Q: The target is EagT6 from Pseudomonas aeruginosa: MTLYRLHEADLEIPDAWQDQSINIFKLPASGPAREASFVISRDASQGDAPFADYVARQLENAEKQLPGFKLHKRWDINIHGHAAVLLDYQWQREGRDLMLRQVFIERRPAVLITTLTTTPADLPHHEPAWKQAMQTLVPRPTPS

The starting minibinder is: NKSSLSIADLGILIVLLQKIRRIWDSGRSDDSMKIINSLLTIAVNQFPIPEDIVKHLELKKDSSGQEYYKAKKKDMEKIFEEFPEFLKTVN

Predicted structure:
Amino acid sequence: MTLYRLHEADLEIPDAWQDQSINIFKLPASGPAREASFVISRDASQGDAPFADYVARQLENAEKQLPGFKLHKRWDINIHGHAAVLLDYQWQREGRDLMLRQVFIERRPAVLITTLTTTPADLPHHEPAWKQAMQTLVPRPTPS
Amino acid sequence: NKSSLSIADLGILIVLLQKIRRIWDSGRSDDSMKIINSLLTIAVNQFPIPEDIVKHLELKKDSSGQEYYKAKKKDMEKIFEEFPEFLKTVN
Repeated sequence: MTLYRLHEADLEIPDAWQDQSINIFKLPASGPAREASFVISRDASQGDAPFADYVARQLENAEKQLPGFKLHKRWDINIHGHAAVLLDYQWQREGRDLMLRQVFIERRPAVLITTLTTTPADLPHHEPAWKQAMQTLVPRPTPS
Repeated sequence: NKSSLSIADLGILIVLLQKIRRIWDSGRSDDSMKIINSLLTIAVNQFPIPEDIVKHLELKKDSSGQEYYKAKKKDMEKIFEEFPEFLKTVN
């Protein structure tokens, strides 16, 4: 049994249960900027792989799955003692041009992933709120 | 003919498809497939998933009578090959 903490409640769950939670936030449209999304997800697939190899695999998969994929930025950073990588990449196709900013935060038992989805033109409008959210992000220790 | 999704909803779909791939990459166990089938069911029910993907899925019922979509392990790489084509057609 392990203590599981939601925003609204705590409960004890069996250790064998696998957390597949996704948190979805909509960033409201503002002036010329369209509505964006900020998604928090978890990925337990790292296993024993070094974090750099895990991130390389994510880039490979994104390139395969997203037409017109183009990597703009890769930053290796540290978030409260956790290795982390920020990726900015573009998905470009006829009539639609997306900018995705993913931050992978190494954490056991699962990598914590935040994904901002917007457009290149809209990113400056959403970036202040995104920065504030990320600056306050503090990973919790895994409860025993 | 083409499906229409907002930028925000398209971001949610992309994250969902990436999550399915990550679980597949972690191992091809029956337990992993149960999670993948749940996520595929969410995707099919919430997004305009094309017939080229849905044709690889079987509509099933669980022990409680709840409907879900099931993929076979042998078809997963074919399903993944269709993701770029689907994403090209989403407007």

A: All structures and binding outcomes here are computed predictions, not measurements.

Q: What happens on changing the binder's alanine 8 to phenylalanine and arginine 21 to asparagine?

A: The design ranks lower, so the start remains the running best. In the binder's first helix, Ala8 nestles against target Lys26, Glu35, Ala36 and Ser37. Phenylalanine reaches target Ile24 but loses Glu35, Ala36 and a backbone hydrogen bond to Ser37, suggesting a cramped site. Binder position 21 also trades target Asn61 for Gln65, so either substitution could be responsible.

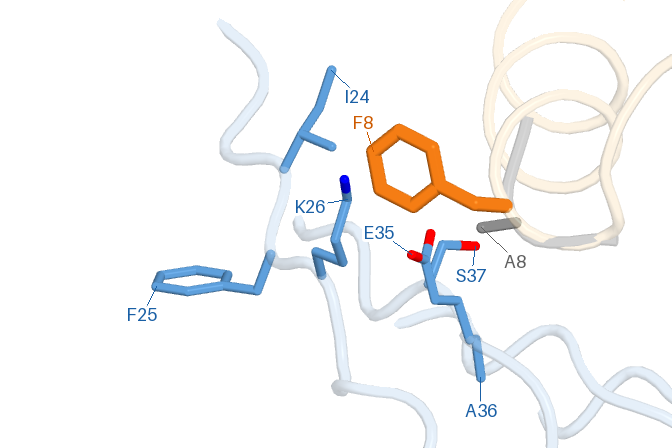
Alanine 8 to phenylalanine near target Lys26 and Ser37, with the old side chain gray, the new one orange and target residues blue. Only one of the repeated predictions is pictured each time, with dashes for its possible hydrogen bonds; only those that persist from model to model count as bonds in the text.

Q: What about leucine 5 to methionine?

A: Predicted binding is slightly stronger, making this the running best. This loop position gives up a backbone hydrogen bond to target Arg96 and only grazes Arg93. The benefit may be indirect, as binder Leu10 and Val90 settle against target Arg93 and binder Lys88 bonds to target Glu94, backbone to backbone.

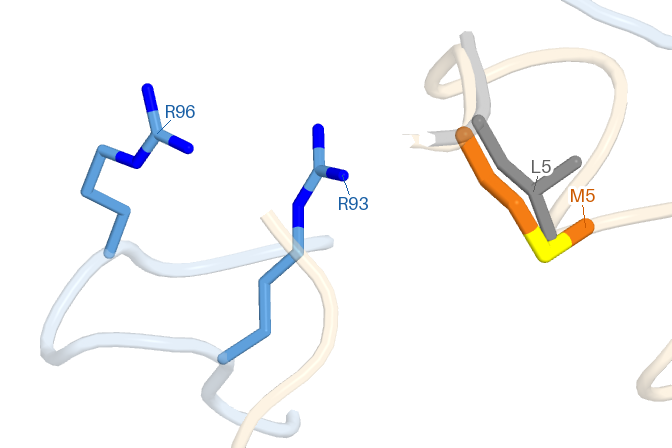
Leucine 5 to methionine beside target Arg93 and Arg96.

Q: And proline 84 to lysine with asparagine 91 to glutamine?

A: The pair ranks higher and is carried forward. In the fourth helix, proline meets only target Gln65, whereas the longer lysine also lies against Lys64 and Pro67 and hydrogen-bonds to the Lys64 backbone. At the binder's tail, position 91 exchanges a hydrogen bond to target Arg96 for a backbone bond to Arg93. Lysine's reach plausibly helps, though neither substitution is tested alone.

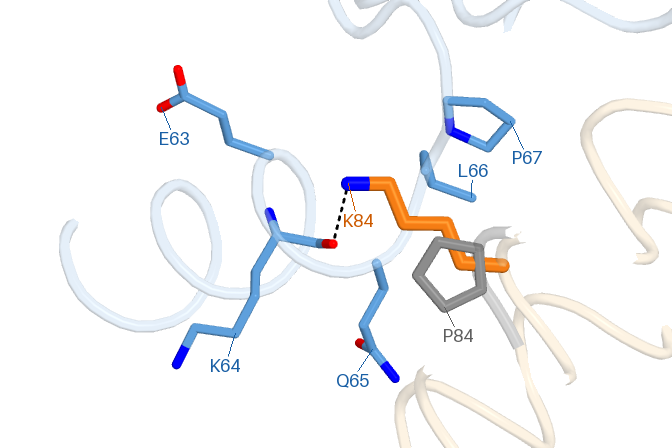
Proline 84 to lysine beside target Lys64, Gln65 and Pro67.

Q: How does aspartate 31 to glutamate fare?

A: The rank is about the same, and the running best stands. Neither residue keeps a lasting contact with the target from this spot in the second helix, so lengthening the acid probably matters little.

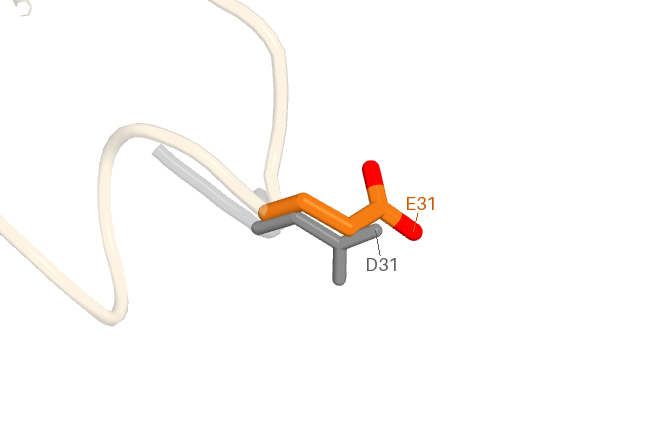
Aspartate 31 to glutamate, with no target residue near enough to show.

Q: What does isoleucine 7 to aspartate do?

A: Predicted binding is essentially unchanged, so isoleucine stays. From the first helix it rests against target Arg34, Leu98 and Thr117 through Thr119. Aspartate keeps Leu98 and forms salt bridges with target Arg34 and Arg93, but leaves the threonines and sits near the like-charged Asp122. These gains and losses may cancel.

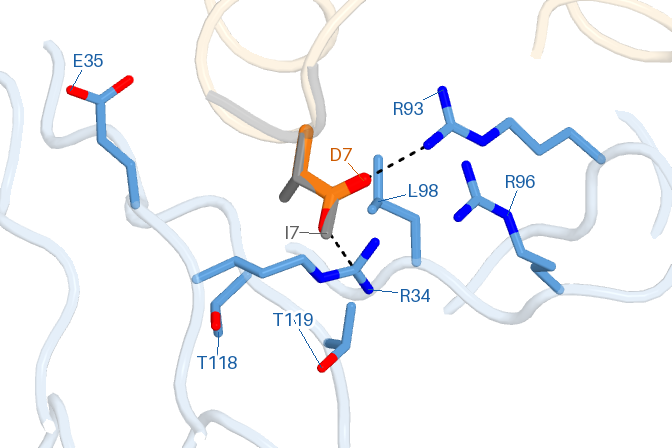
Isoleucine 7 to aspartate among target Arg34, Arg93 and Leu98.

Q: What about aspartate 25 to tyrosine with leucine 87 to tryptophan?

A: This is expected to reduce affinity and is set aside. Binder Asp25 hydrogen-bonds to target Asn61, while tyrosine finds no stable partner. At position 87, tryptophan retains leucine's contacts with target Pro67 and Trp91 and adds a backbone bond to Arg93. The lost polar contact or the added bulk could be the cost.

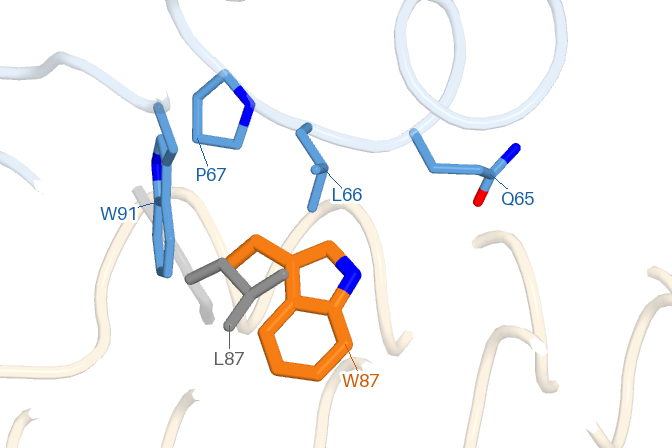
Leucine 87 to tryptophan beside target Pro67 and Trp91.

Q: And isoleucine 7 to aspartate together with lysine 74 to glutamate?

A: The design ranks level with the running best, and neither substitution is kept. Binder Asp7 again touches target Leu98 and pairs with Arg93, this time without the Arg34 bridge. Binder position 74 stays out of the interface with either charge.

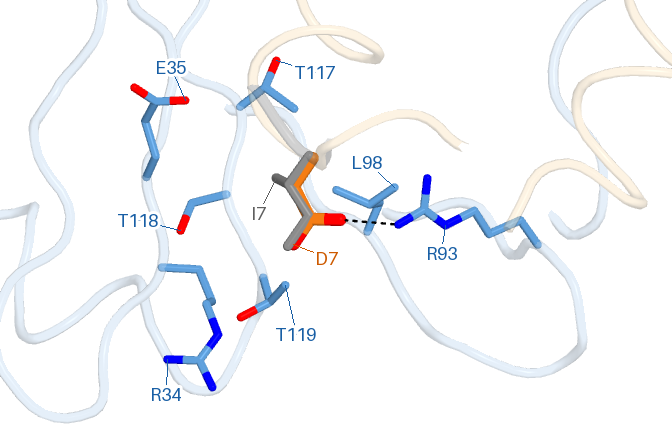
Isoleucine 7 to aspartate near target Arg93, Leu98 and Thr117.

Q: What comes of arginine 21 to lysine?

A: Expected affinity hardly moves, so arginine remains. Both side chains lie along target Asn61 and Gln65, which suggests that either long, positively charged residue serves here.

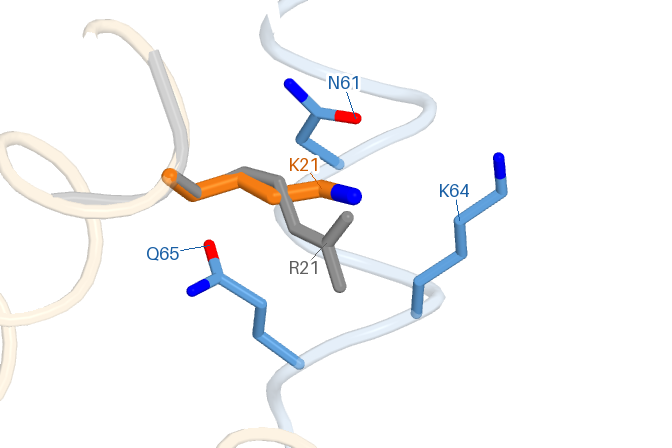
Arginine 21 to lysine beside target Asn61, Lys64 and Gln65.

Q: How about leucine 87 to isoleucine and lysine 88 to aspartate?

A: Predicted binding is weaker, and both are dropped. The two fourth-helix positions still touch target Pro67, and Ile87 still meets target Trp91. However, the backbone bond from position 88 moves from target Glu94 to Arg93, and binder Met5 and Leu10 lose hold of that arginine. Both new residues favor helices less than the old ones, which might unsettle this region.

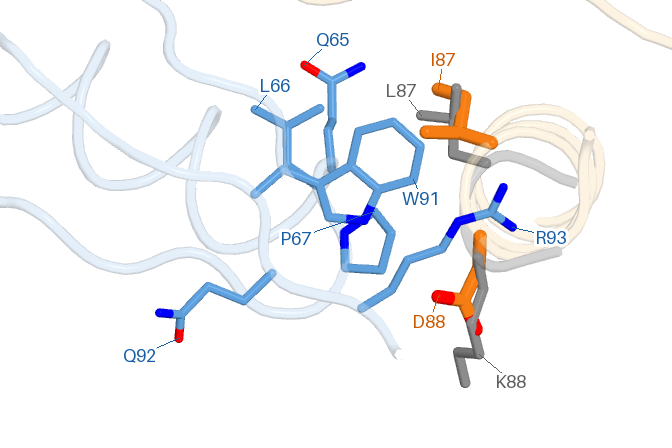
Leucine 87 to isoleucine and lysine 88 to aspartate near target Pro67, Trp91 and Arg93.

Q: And aspartate 9 to tyrosine with lysine 88 to proline?

A: The design ranks far worse and is discarded. In the first helix, Tyr9 leans on target Lys26 but cannot replace aspartate's salt bridge to it. Binder Pro88 preserves the contacts with target Pro67 and Glu94, though proline lacks the amide hydrogen that helices rely on. The lost charge pair, helix strain or both may be responsible.

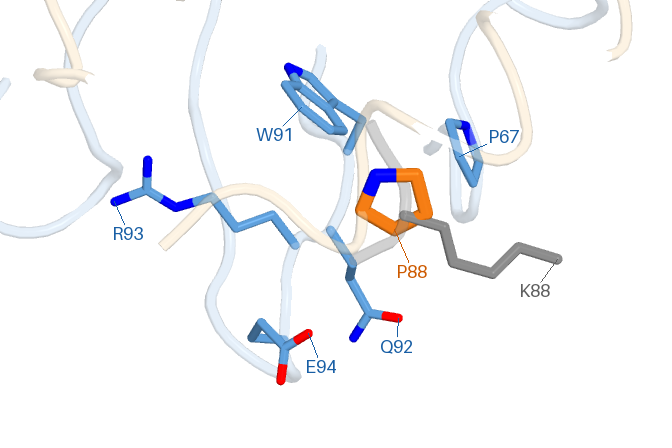
Lysine 88 to proline near target Pro67 and Glu94.

Q: What happens with isoleucine 7 to tyrosine?

A: It ranks lower, so isoleucine stays. The ring keeps target Arg34, Leu98 and Thr119 and adds Arg96, but loses Thr117 and Thr118. Aspartate loses those threonines without a net penalty, so tyrosine may suffer from its bulk or from having no salt bridge to compensate.

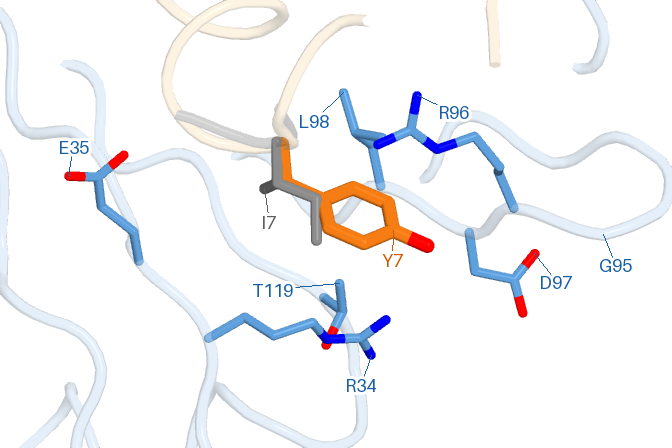
Isoleucine 7 to tyrosine among target Arg34, Arg96, Leu98 and Thr119.

Q: What about isoleucine 14 to valine with glutamine 66 to asparagine?

A: This is expected to enhance affinity and becomes the running best. In the first helix, the smaller valine holds on to target Leu66 and Trp91 but no longer reaches Leu100, while binder Leu10 gains contact with target Leu98. Binder position 66, on a strand, has no regular target partner before or after. The helix may seat more comfortably, but the contacts do not clearly explain the gain or assign it to either substitution.

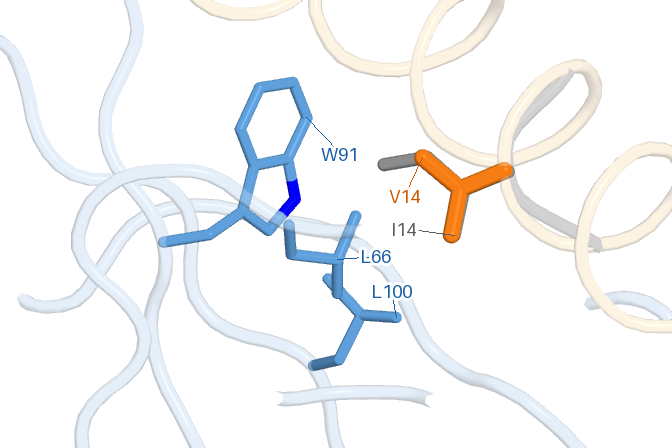
Isoleucine 14 to valine beside target Leu66, Trp91 and Leu100.

Q: How does lysine 88 to glutamine fare?

A: Predicted binding is much the same, and lysine is retained. Glutamine preserves both the contact with target Pro67 and the backbone bond with Glu94, so a positive charge seems unnecessary here.

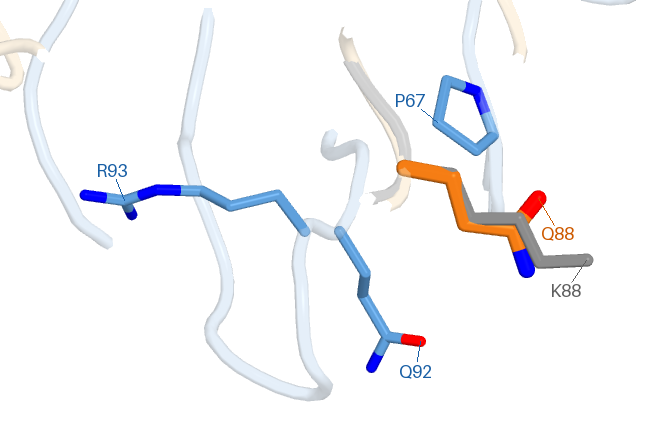
Lysine 88 to glutamine near target Pro67, Gln92 and Arg93.

Q: And serine 26 to alanine with lysine 84 to tyrosine?

A: The pair ranks worse and is not adopted. Binder Ala26 sits more snugly against target Ser45 than serine does. Binder Tyr84 hydrogen-bonds to target Gln65 but gives up Lys64 and Pro67. That narrower grip is a plausible cause, although the two effects cannot be separated.

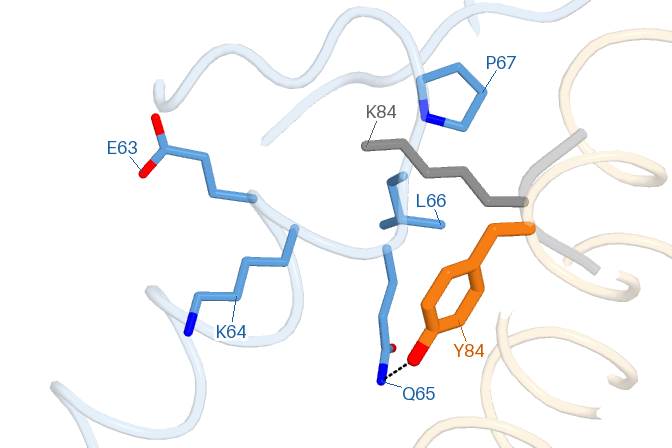
Lysine 84 to tyrosine beside target Lys64, Gln65 and Pro67.

Q: What follows from lysine 19 to leucine and arginine 22 to glycine?

A: Predicted binding is weaker, leaving the running best in place. Binder Lys19 hydrogen-bonds to target Gln20 and the Arg42 backbone, while binder Arg22 forms a salt bridge with target Asp43 and a hydrogen bond with Gln58. Leucine instead rests against target Ile22 and Ser41, and glycine merely brushes Ser45. These contacts apparently cannot replace the polar network, and glycine may also loosen the first helix.

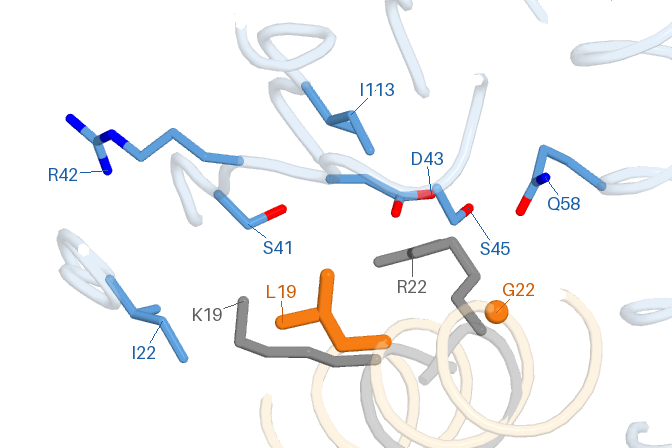
Lysine 19 to leucine and arginine 22 to glycine near target Ile22, Arg42, Asp43 and Gln58.

Q: What about lysine 84 to aspartate with threonine 89 to serine?

A: This is expected to reduce affinity sharply, so neither is kept. The short Asp84 only skims target Gln65, and its side chain cannot donate lysine's hydrogen bond to the target Lys64 backbone. Binder position 89 loses just a faint touch with target Glu94, making position 84 the likelier cause.

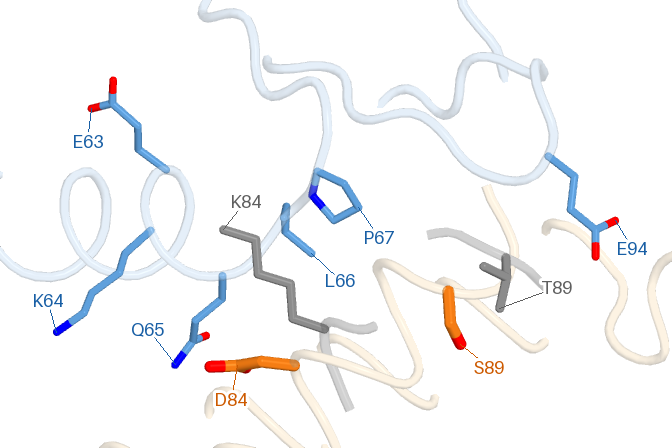
Lysine 84 to aspartate and threonine 89 to serine near target Lys64, Gln65 and Glu94.

Q: And phenylalanine 80 to histidine with leucine 87 to serine?

A: The design ranks far lower, and the running best holds. Either residue at binder position 80 has only glancing contact with target Gln65. Binder Ser87 still meets target Pro67 and Trp91, but offers them much less nonpolar surface than leucine. Making both positions more polar might weaken this patch or the binder's own fold.

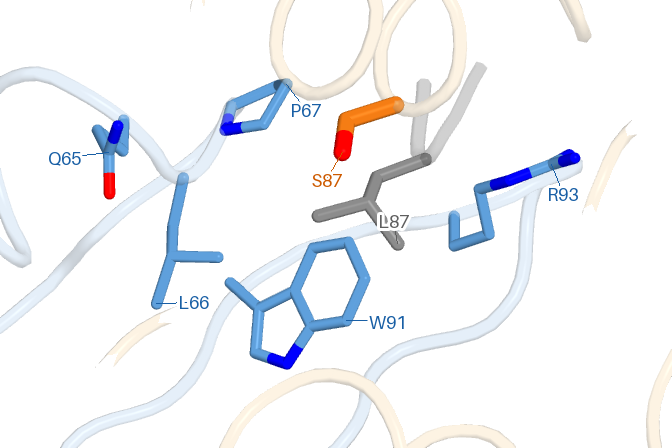
Leucine 87 to serine beside target Pro67 and Trp91.

Q: Which design is best overall?

A: The one combining leucine 5 to methionine, isoleucine 14 to valine, glutamine 66 to asparagine, proline 84 to lysine and asparagine 91 to glutamine, which ranks far higher than the start and has a confidently modelled interface.

Its sequence is: NKSSMSIADLGILVVLLQKIRRIWDSGRSDDSMKIINSLLTIAVNQFPIPEDIVKHLELKKDSSGNEYYKAKKKDMEKIFEEFKEFLKTVQ

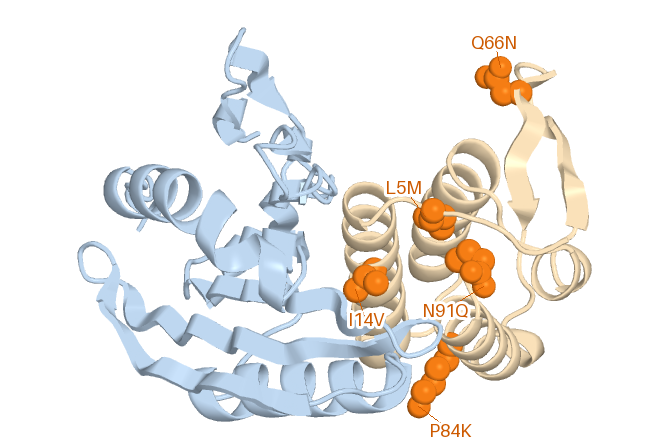
The whole final complex, with the target pale blue, the binder pale orange and side chains that differ from the start as orange spheres.

Q: What does this target want from a binder?

A: The predictions favor a first helix with compact nonpolar residues: Ala8 against target Ala36 and Ser37, Leu10 and Val14 against target Trp91, and Val15 against target Val39. Polar partners flank them, with Asp9 pairing with target Lys26, Gln18 with target Tyr89 and Gln102, Lys19 with target Gln20, Arg22 with target Asp43, and Asp25 with target Asn61. The case for binder Leu10, Val15 and Gln18 rests on modelled contacts alone.

In the fourth helix, they favor a long hydrogen-bond donor, Lys84, reaching the target Lys64 backbone, and a medium-sized hydrophobic residue, Leu87, over target Pro67 and Trp91. There is some freedom: binder position 7 accepts isoleucine or aspartate, 21 arginine or lysine, and 88 lysine or glutamine.

They disfavor aromatic rings at binder positions 7 and 8, removing the polar partners at 9, 19, 22 and 25, tyrosine or aspartate at 84, tryptophan, isoleucine or serine at 87, and aspartate or proline at 88. Apart from tyrosine at 7, these warnings come from paired substitutions, so each residue's share is uncertain.